Reading the interface of a minibinder against a Parasutterella DUF1643 protein

The starting design is a helical, 94-residue minibinder that rests its second, third and fourth helices against a DUF1643 domain-containing protein from Parasutterella. The structures and binding effects described here may be plausible, but all are computed rather than measured.

Target sequence, possibly one domain of the full protein: MSDIKKSAEISPDGLYRYSLERTWDEDKPTVLFVCLNPSTADAVEDDATVRRMINFARQFGGGRLLVGNLFAFRSKNRNDLYTAKDPVGPENDEHLRRMIEAADIVIAAWGNYGSYLDRSSQFKETFKGYDIKCLALNQTGEPTHPLYVADGTKLQDL

Starting binder: QSIYSEEEKEELFKRALKFLSKEEIAEILRAAYILKVTGDSEPLMQLEGLAANDGEAEKLLEDVVEILLTAKSKEEAEEVLAEAEKILEEVANQ

Computed backbone of the complex, before any changes:
């Protein structure tokens, strides 16, 4: 029976979650998902989306999941992003860079709302030169959220 | 089979019925089944907007989808769908 090690990096004021980690085999590759914004999952609790990402990470041969977000602002509702003064978070791109460099596979999965504030375009420019994959592309050209992707899907270029 | 017990599905549907009609929940279940069995995500993507304005509704939609995603085979997915539809009908008629 293997234990999953769980952690999260939250800003001192509690307003931002910059990373979430799930580790079940330290000898296997690290898979990073970059999503839209923090879900209700935390250092202890998983939700449907985190469970789905663990499943894909295992499918790709991974033993560690990292989760980053285009917007690090914590909220109970996605709509709170639209009222936040700084939804990205002042340290978010530095955390993203560290996770991208630590990961063996980087998967974009932020969905159609990633275009809010041109954030998905800004992310792509900031991290151009890194090999960033996705599970699928929506009709909008944005990478598909993990819940809307079939089991066994192969990675493709973002 | 599913990570949701019968009691957990009942509670989920009772909560979901506060935001979505029985027919809308049934469409989500069938769209998740189509995704699971065929890989076609388009039916489910067309339903994403049903919950777009409410974070609790969005979470409930995601949980409804997860009922089908954890099925281990196409045959199991069919059984899970049939059970979920029966439970939904029972809850909606209370």
């Amino acid at each position: 029976m293997s234990d999953i090690k769980k952690s999260a990096e939250i800003s001192p004021d509690g307003l931002y979650r910059y990373s979430l980690e799930r580790t079940w085999d330290e000898d296997k590759p690290t898979v990073l998902f970059v999503c839209l914004n923090p879900s209700t999952a935390d250092a202890v609790e998983d939700d449907a989306t985190v469970r789905r990402m663990i499943n894909f990470a295992r499918q790709f041969g991974g033993g560690r999941l990292l989760v980053g977000n285009l917007f690090a602002f914590r909220s109970k509702n996605r709509n709170d992003l639209y009222t936040a003064k700084d939804p990205v978070g002042p340290e978010n791109d530095e955390h993203l860079r560290r996770m991208i460099e630590a990961a063996d596979i980087v998967i974009a999965a932020w969905g159609n709302y990633g275009s809010y504030l041109d954030r998905s375009s800004q992310f792509k420019e900031t991290f151009k030169g890194y090999d960033i994959k996705c599970l699928a592309l929506n009709q909008t050209g944005e990478p598909t959220h993990p819940l809307y992707v079939a089991d066994g899907t192969k990675l493709q270029d973002l | 089979q599913s990570i949701y017990s019968e009691e957990e599905k009942e509670e989920l549907f009772k909560r979901a019925l506060k935001f979505l009609s029985k027919e809308e929940i049934a469409e989500i279940l069938r769209a998740a089944y189509i995704l699971k069995v065929t890989g076609d995500s388009e039916p489910l993507m067309q339903l994403e907007g049903l919950a777009a304005n409410d974070g609790e509704a969005e979470k409930l939609l995601e949980d409804v989808v997860e009922i089908l995603l954890t099925a281990k085979s196409k045959e199991e997915a069919e059984e899970v769908l049939a059970e979920a539809e029966k439970i939904l009908e029972e809850v909606a008629n209370q």

Binder residues Leu35, Leu44, Met45 and Glu48 gather around Tyr148 in a target loop, while Glu62 and Leu69 lie against its neighbor Leu147. Salt bridges join binder Lys36, Glu58 and Glu66 to target Asp151, Arg78 and Arg51, respectively, and the binder backbone hydrogen-bonds to target Asn77 and Asn79. Each design below is built on and compared with the best so far, called the reference.

1. This design has threonine in place of Ser41, a third-helix residue that grazes target Tyr148. Predicted binding is reduced, so serine stays. Threonine makes the same marginal contact, which leaves the loss unexplained, though its branched side chain may suit this spot less well.

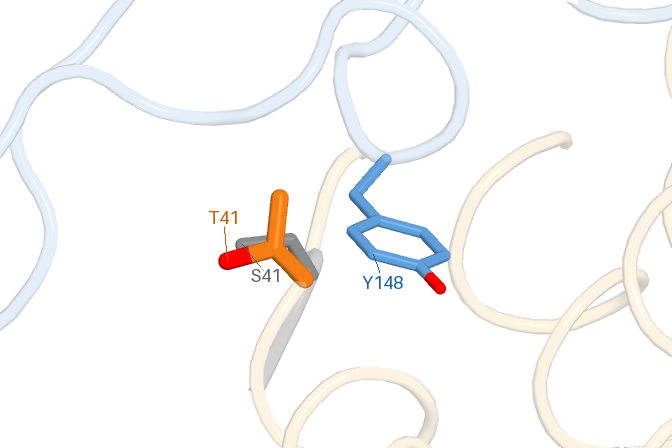
Threonine in place of binder Ser41 near target Tyr148, with the old side chain gray, the new one orange and the target blue. Dashes in these pictures mark polar contacts in a single prediction; the description keeps to bonds found in a majority of the models.

2. Next come arginine in place of Asp54 and alanine in place of Glu66. Asp54 brushes target Asn77, while Glu66 rests on target Ala48 and pairs with Arg51. The design underperforms badly in silico and is dropped. No reliable bound arrangement emerges. Losing the salt bridge is a plausible cause, but the charge reversal at 54 could also matter.

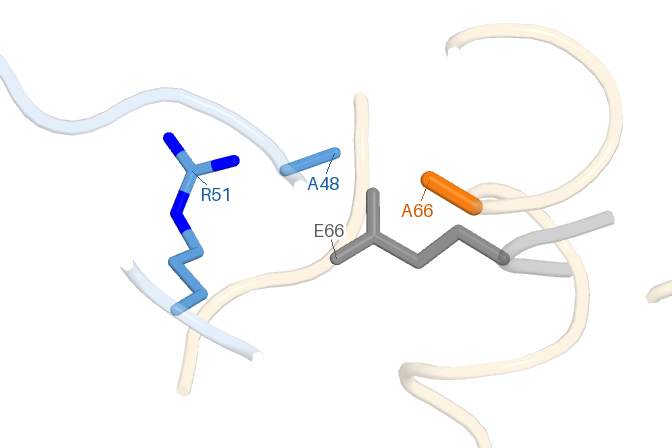
Alanine in place of binder Glu66, with target Ala48 and Arg51.

3. The edits are asparagine in place of Leu35, which covers target Tyr148, Val149 and Ala150, and phenylalanine in place of Leu69, which meets target Arg52 and Leu147. Predicted affinity is much lower, and both leucines stay. Asparagine retains only Ala150 and phenylalanine only Arg52. Contacts also shift elsewhere, suggesting that the binder settles differently with less nonpolar cover from these positions.

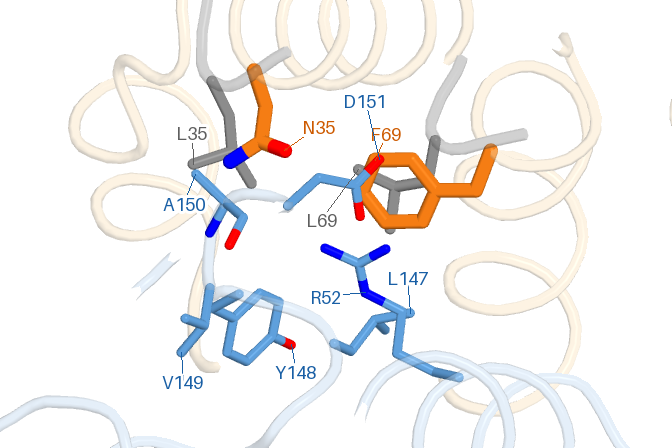
Asparagine and phenylalanine in place of binder Leu35 and Leu69, with target Arg52 and Leu147 through Asp151.

4. Here we have glutamine in place of Met45, which lies on target Tyr148, and glutamate in place of Asp63, which skims target Ala48. Predicted binding is essentially unchanged, and the reference stands. Gln45 keeps the tyrosine contact and hydrogen-bonds to target Asn138, while Glu63 has no lasting partner and binder Ile3 leaves target Arg51. The new bond may merely repay the cost of shedding water.

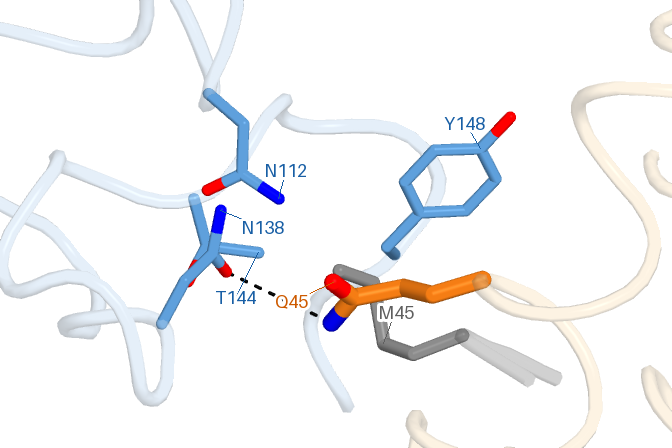
Glutamine in place of binder Met45, with target Asn112, Asn138, Thr144 and Tyr148.

5. Glutamine in place of Ile3 accompanies valine in place of Ser41. The isoleucine leans on target Arg51, and the serine just reaches target Tyr148. The pair is predicted to diminish binding sharply and is discarded. The binder's placement is too uncertain to read contacts. Valine branches like the threonine of design 1, but the edit at 3 may share the blame.

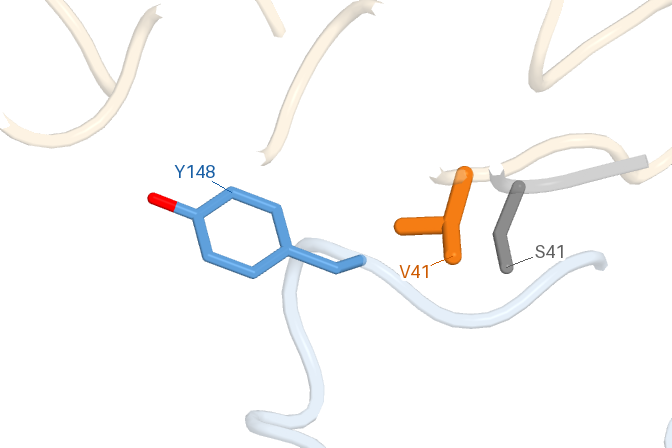
Valine in place of binder Ser41, with target Tyr148.

6. This design puts arginine in place of Met45, against target Tyr148, and lysine in place of Glu66, the partner of target Ala48 and Arg51. Predicted binding is greatly reduced, and neither edit is kept. There is no dependable model of the complex. Lysine would presumably repel Arg51, and design 2 also suffers without Glu66, although neither isolates that position.

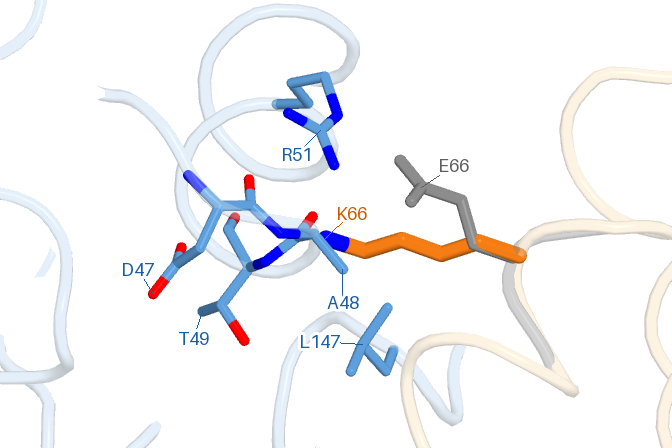
Lysine in place of binder Glu66, overlaid on the reference pose, with target Asp47, Ala48, Thr49, Arg51 and Leu147.

7. The only edit is phenylalanine in place of Val65, a fourth-helix residue in faint contact with target Leu147. It underperforms in silico by a wide margin, so valine remains. The ring does settle on Leu147, and binder Glu66 gains packing against target Arg51, but binder Leu69 loses Leu147. The larger side chain probably crowds an already fitted patch.

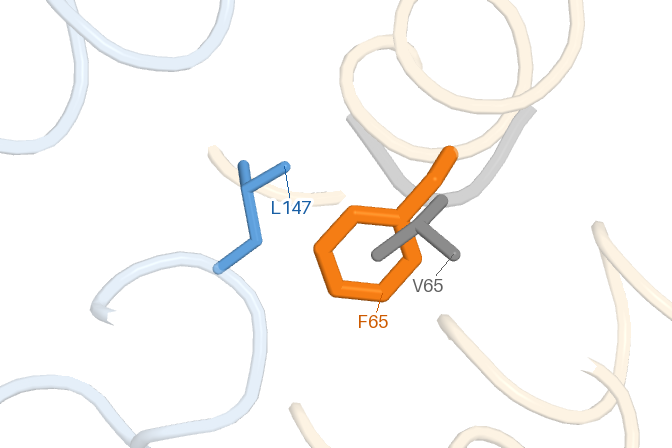
Phenylalanine in place of binder Val65, with target Leu147.

8. Now consider aspartate in place of Asn53, a loop residue whose backbone hydrogen-bonds to target Asn79. The edit is predicted to boost binding, and this design becomes the reference. Asp53 bonds to Asn79 through its side chain. A carboxylate of nearly the same shape as asparagine likely makes a good acceptor for the target's amide.

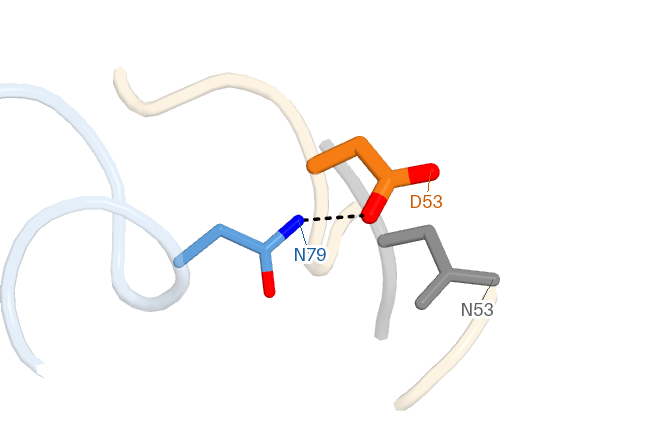
Aspartate in place of binder Asn53, with target Asn79.

9. Aspartate in place of Ile3, which lies against target Arg51, comes with tyrosine in place of Asp53, the partner of target Asn79. Predicted affinity is lower, and the reference holds. Asp3 finds no stable partner despite its opposite charge to Arg51, and Tyr53 only grazes target Asn77 and Asn79. Either lost interaction could account for the decline.

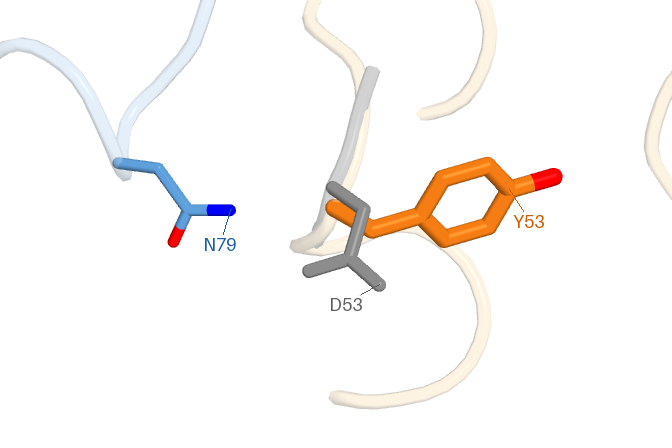
Tyrosine in place of binder Asp53, with target Asn79.

10. This design has glutamine in place of Ala52 and phenylalanine in place of Glu62. In the reference, Ala52 brushes target Arg78, while Glu62 hydrogen-bonds to target Thr49 and rests on Leu147. It performs about as well in silico and is not adopted. Gln52 lies against and hydrogen-bonds to target Tyr113, and Phe62 meets target His145 and Leu147. These gains may offset the lost Thr49 bond.

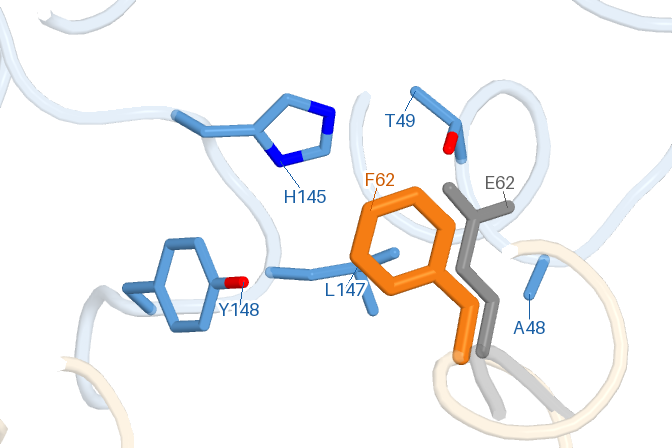
Phenylalanine in place of binder Glu62, with target Ala48, Thr49, His145, Leu147 and Tyr148.

11. The edits are isoleucine in place of Leu12, in the first helix, and glutamate in place of Thr70, in the fourth. Neither original residue consistently touches the target. Predicted binding is severely reduced, and the pair is dropped. The replacements make no lasting contact either, so the interface offers no explanation, though the binder's own fold might be disturbed.

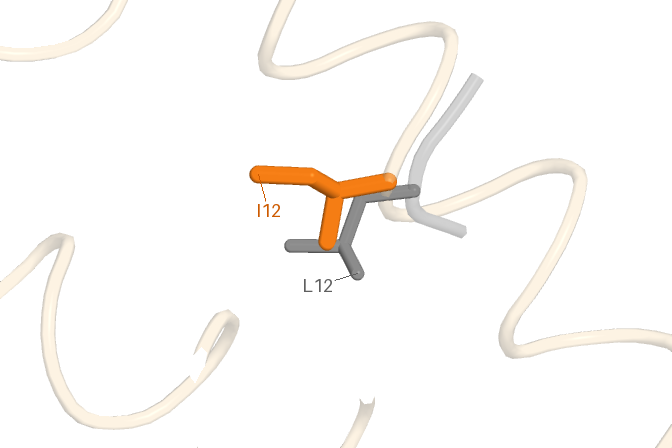
Isoleucine in place of binder Leu12, with no target residue near enough to show.

12. Here tyrosine stands in place of Leu69, which in this reference lies against target Arg52. Predicted affinity is about the same, so leucine is retained. Tyrosine keeps Arg52, packs against target Leu147 and hydrogen-bonds to that residue's backbone. The position appears to tolerate this ring without profiting from it.

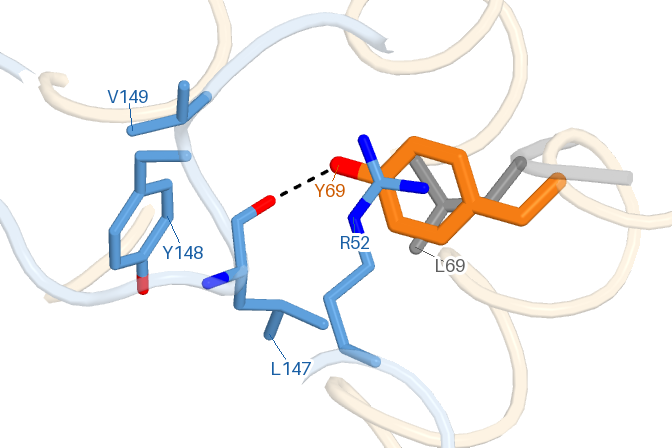
Tyrosine in place of binder Leu69, with target Arg52, Leu147, Tyr148 and Val149.

13. Isoleucine in place of Leu12, away from the interface, now joins glycine in place of Asp53, which bonds to target Asn79. The design underperforms in silico and is set aside. Ile12 remains out of contact, and Gly53 only skims target Asn77 and Asn79. Losing the aspartate's bond would fit design 9, but the edit at 12 also appears in design 11 and cannot be cleared.

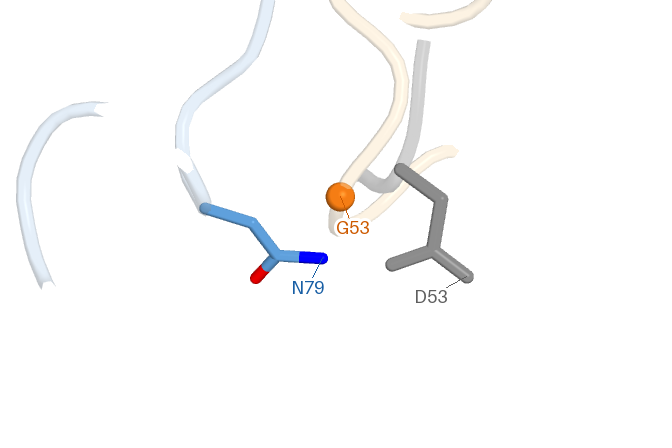
Glycine in place of binder Asp53, with target Asn79.

14. This design carries leucine in place of Lys36, which forms a salt bridge with target Asp151, and glutamine in place of Ala52, which just reaches target Arg78. Predicted affinity is far lower, and neither edit is kept. Leu36 has no steady partner, while Gln52 again bonds to target Tyr113. Since design 10 tolerates Gln52, the missing salt bridge is the likelier cause.

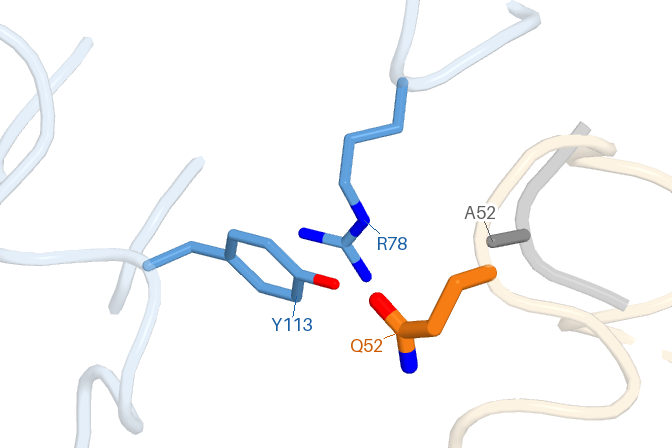
Glutamine in place of binder Ala52, with target Arg78 and Tyr113.

15. Next are serine in place of Lys14, a first-helix residue with no regular target contact, and glycine in place of Ser41, which in this reference presses on target Tyr148. Predicted binding is improved, and both edits enter the reference. Gly41 hardly meets Tyr148, binder Glu48 stops packing against it, and Ser14 stays out of contact. The contacts alone do not explain the gain. Extra room beside Tyr148 would fit the threonine and valine results, but Ser14 may contribute.

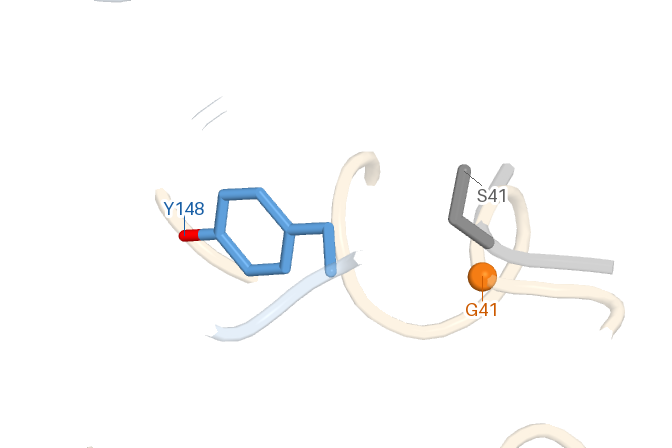
Glycine in place of binder Ser41, with target Tyr148.

16. The fourth helix receives methionine in place of Glu58, by now only grazing target Arg78, and tyrosine in place of Leu61, which has no stable target contact. The design outperforms the reference in silico and replaces it. Met58 remains marginal, whereas Tyr61 packs against and hydrogen-bonds to target Tyr148. Its longer reach and hydroxyl offer the likeliest explanation, although the edits are not tested separately.

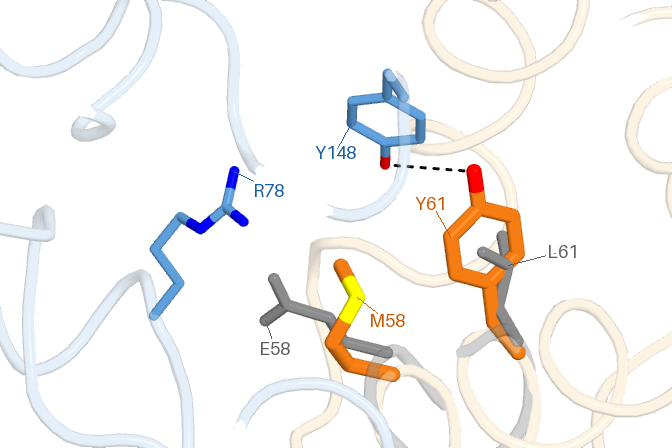
Tyrosine and methionine in place of binder Leu61 and Glu58, with target Arg78 and Tyr148.

17. This design has lysine in place of Glu48 and serine in place of Asp53. Glu48 now forms a salt bridge with target Arg78 and both hydrogen-bonds to and rests on target Tyr148, while Asp53 only brushes target Asn77 and Asn79. The edits are predicted to diminish binding and are discarded. Lys48 brings a positive charge close to Arg78, Ser53 has no lasting contact, and binder Tyr61 no longer packs against Tyr148. Repulsion plausibly unsettles this cluster, though the serine may play a part.

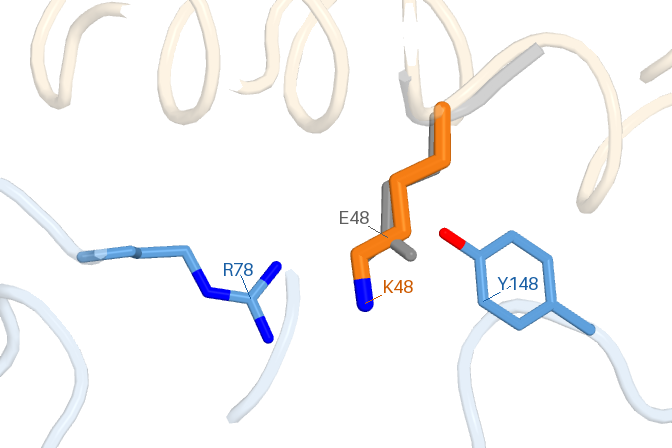
Lysine in place of binder Glu48, with target Arg78 and Tyr148.

The best overall is design 16, whose predicted affinity is far higher than that of the starting design and whose interface is modelled with confidence. It carries Ser14, Gly41, Asp53, Met58 and Tyr61.

Final binder: QSIYSEEEKEELFSRALKFLSKEEIAEILRAAYILKVTGDGEPLMQLEGLAADDGEAMKLYEDVVEILLTAKSKEEAEEVLAEAEKILEEVANQ

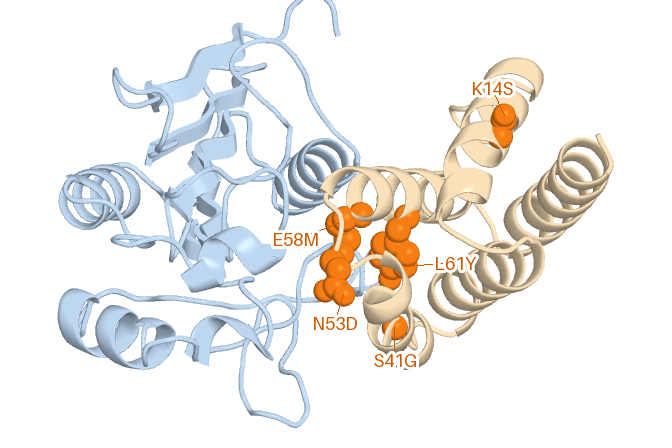
The final complex, with the target pale blue, the binder pale orange and side chains that differ from the start as orange spheres.

For this target, the predictions favor a binder that surrounds target Tyr148, using nonpolar Leu35, Leu44 and Met45 together with Glu48 and Tyr61, which both pack and hydrogen-bond. Beside it, target Leu147 is covered by binder Glu62 and a modestly sized Val65, and either leucine or tyrosine at 69 serves against target Arg52.

Around that patch they favor complementary charges: binder Lys36 against target Asp151, Glu48 against Arg78 and Glu66 against Arg51, although the evidence for each comes from paired edits. The backbone of binder Gly55 holds target Lys76 and Asn77, and aspartate is the preferred residue at 53, even though its contact fades in the final model.

They disfavor branched side chains at binder position 41, phenylalanine at 65 and, less certainly, a polar residue at 35 or removal or reversal of those paired charges. Added contacts do not reliably raise predicted affinity, and edits outside the interface can still lower it greatly.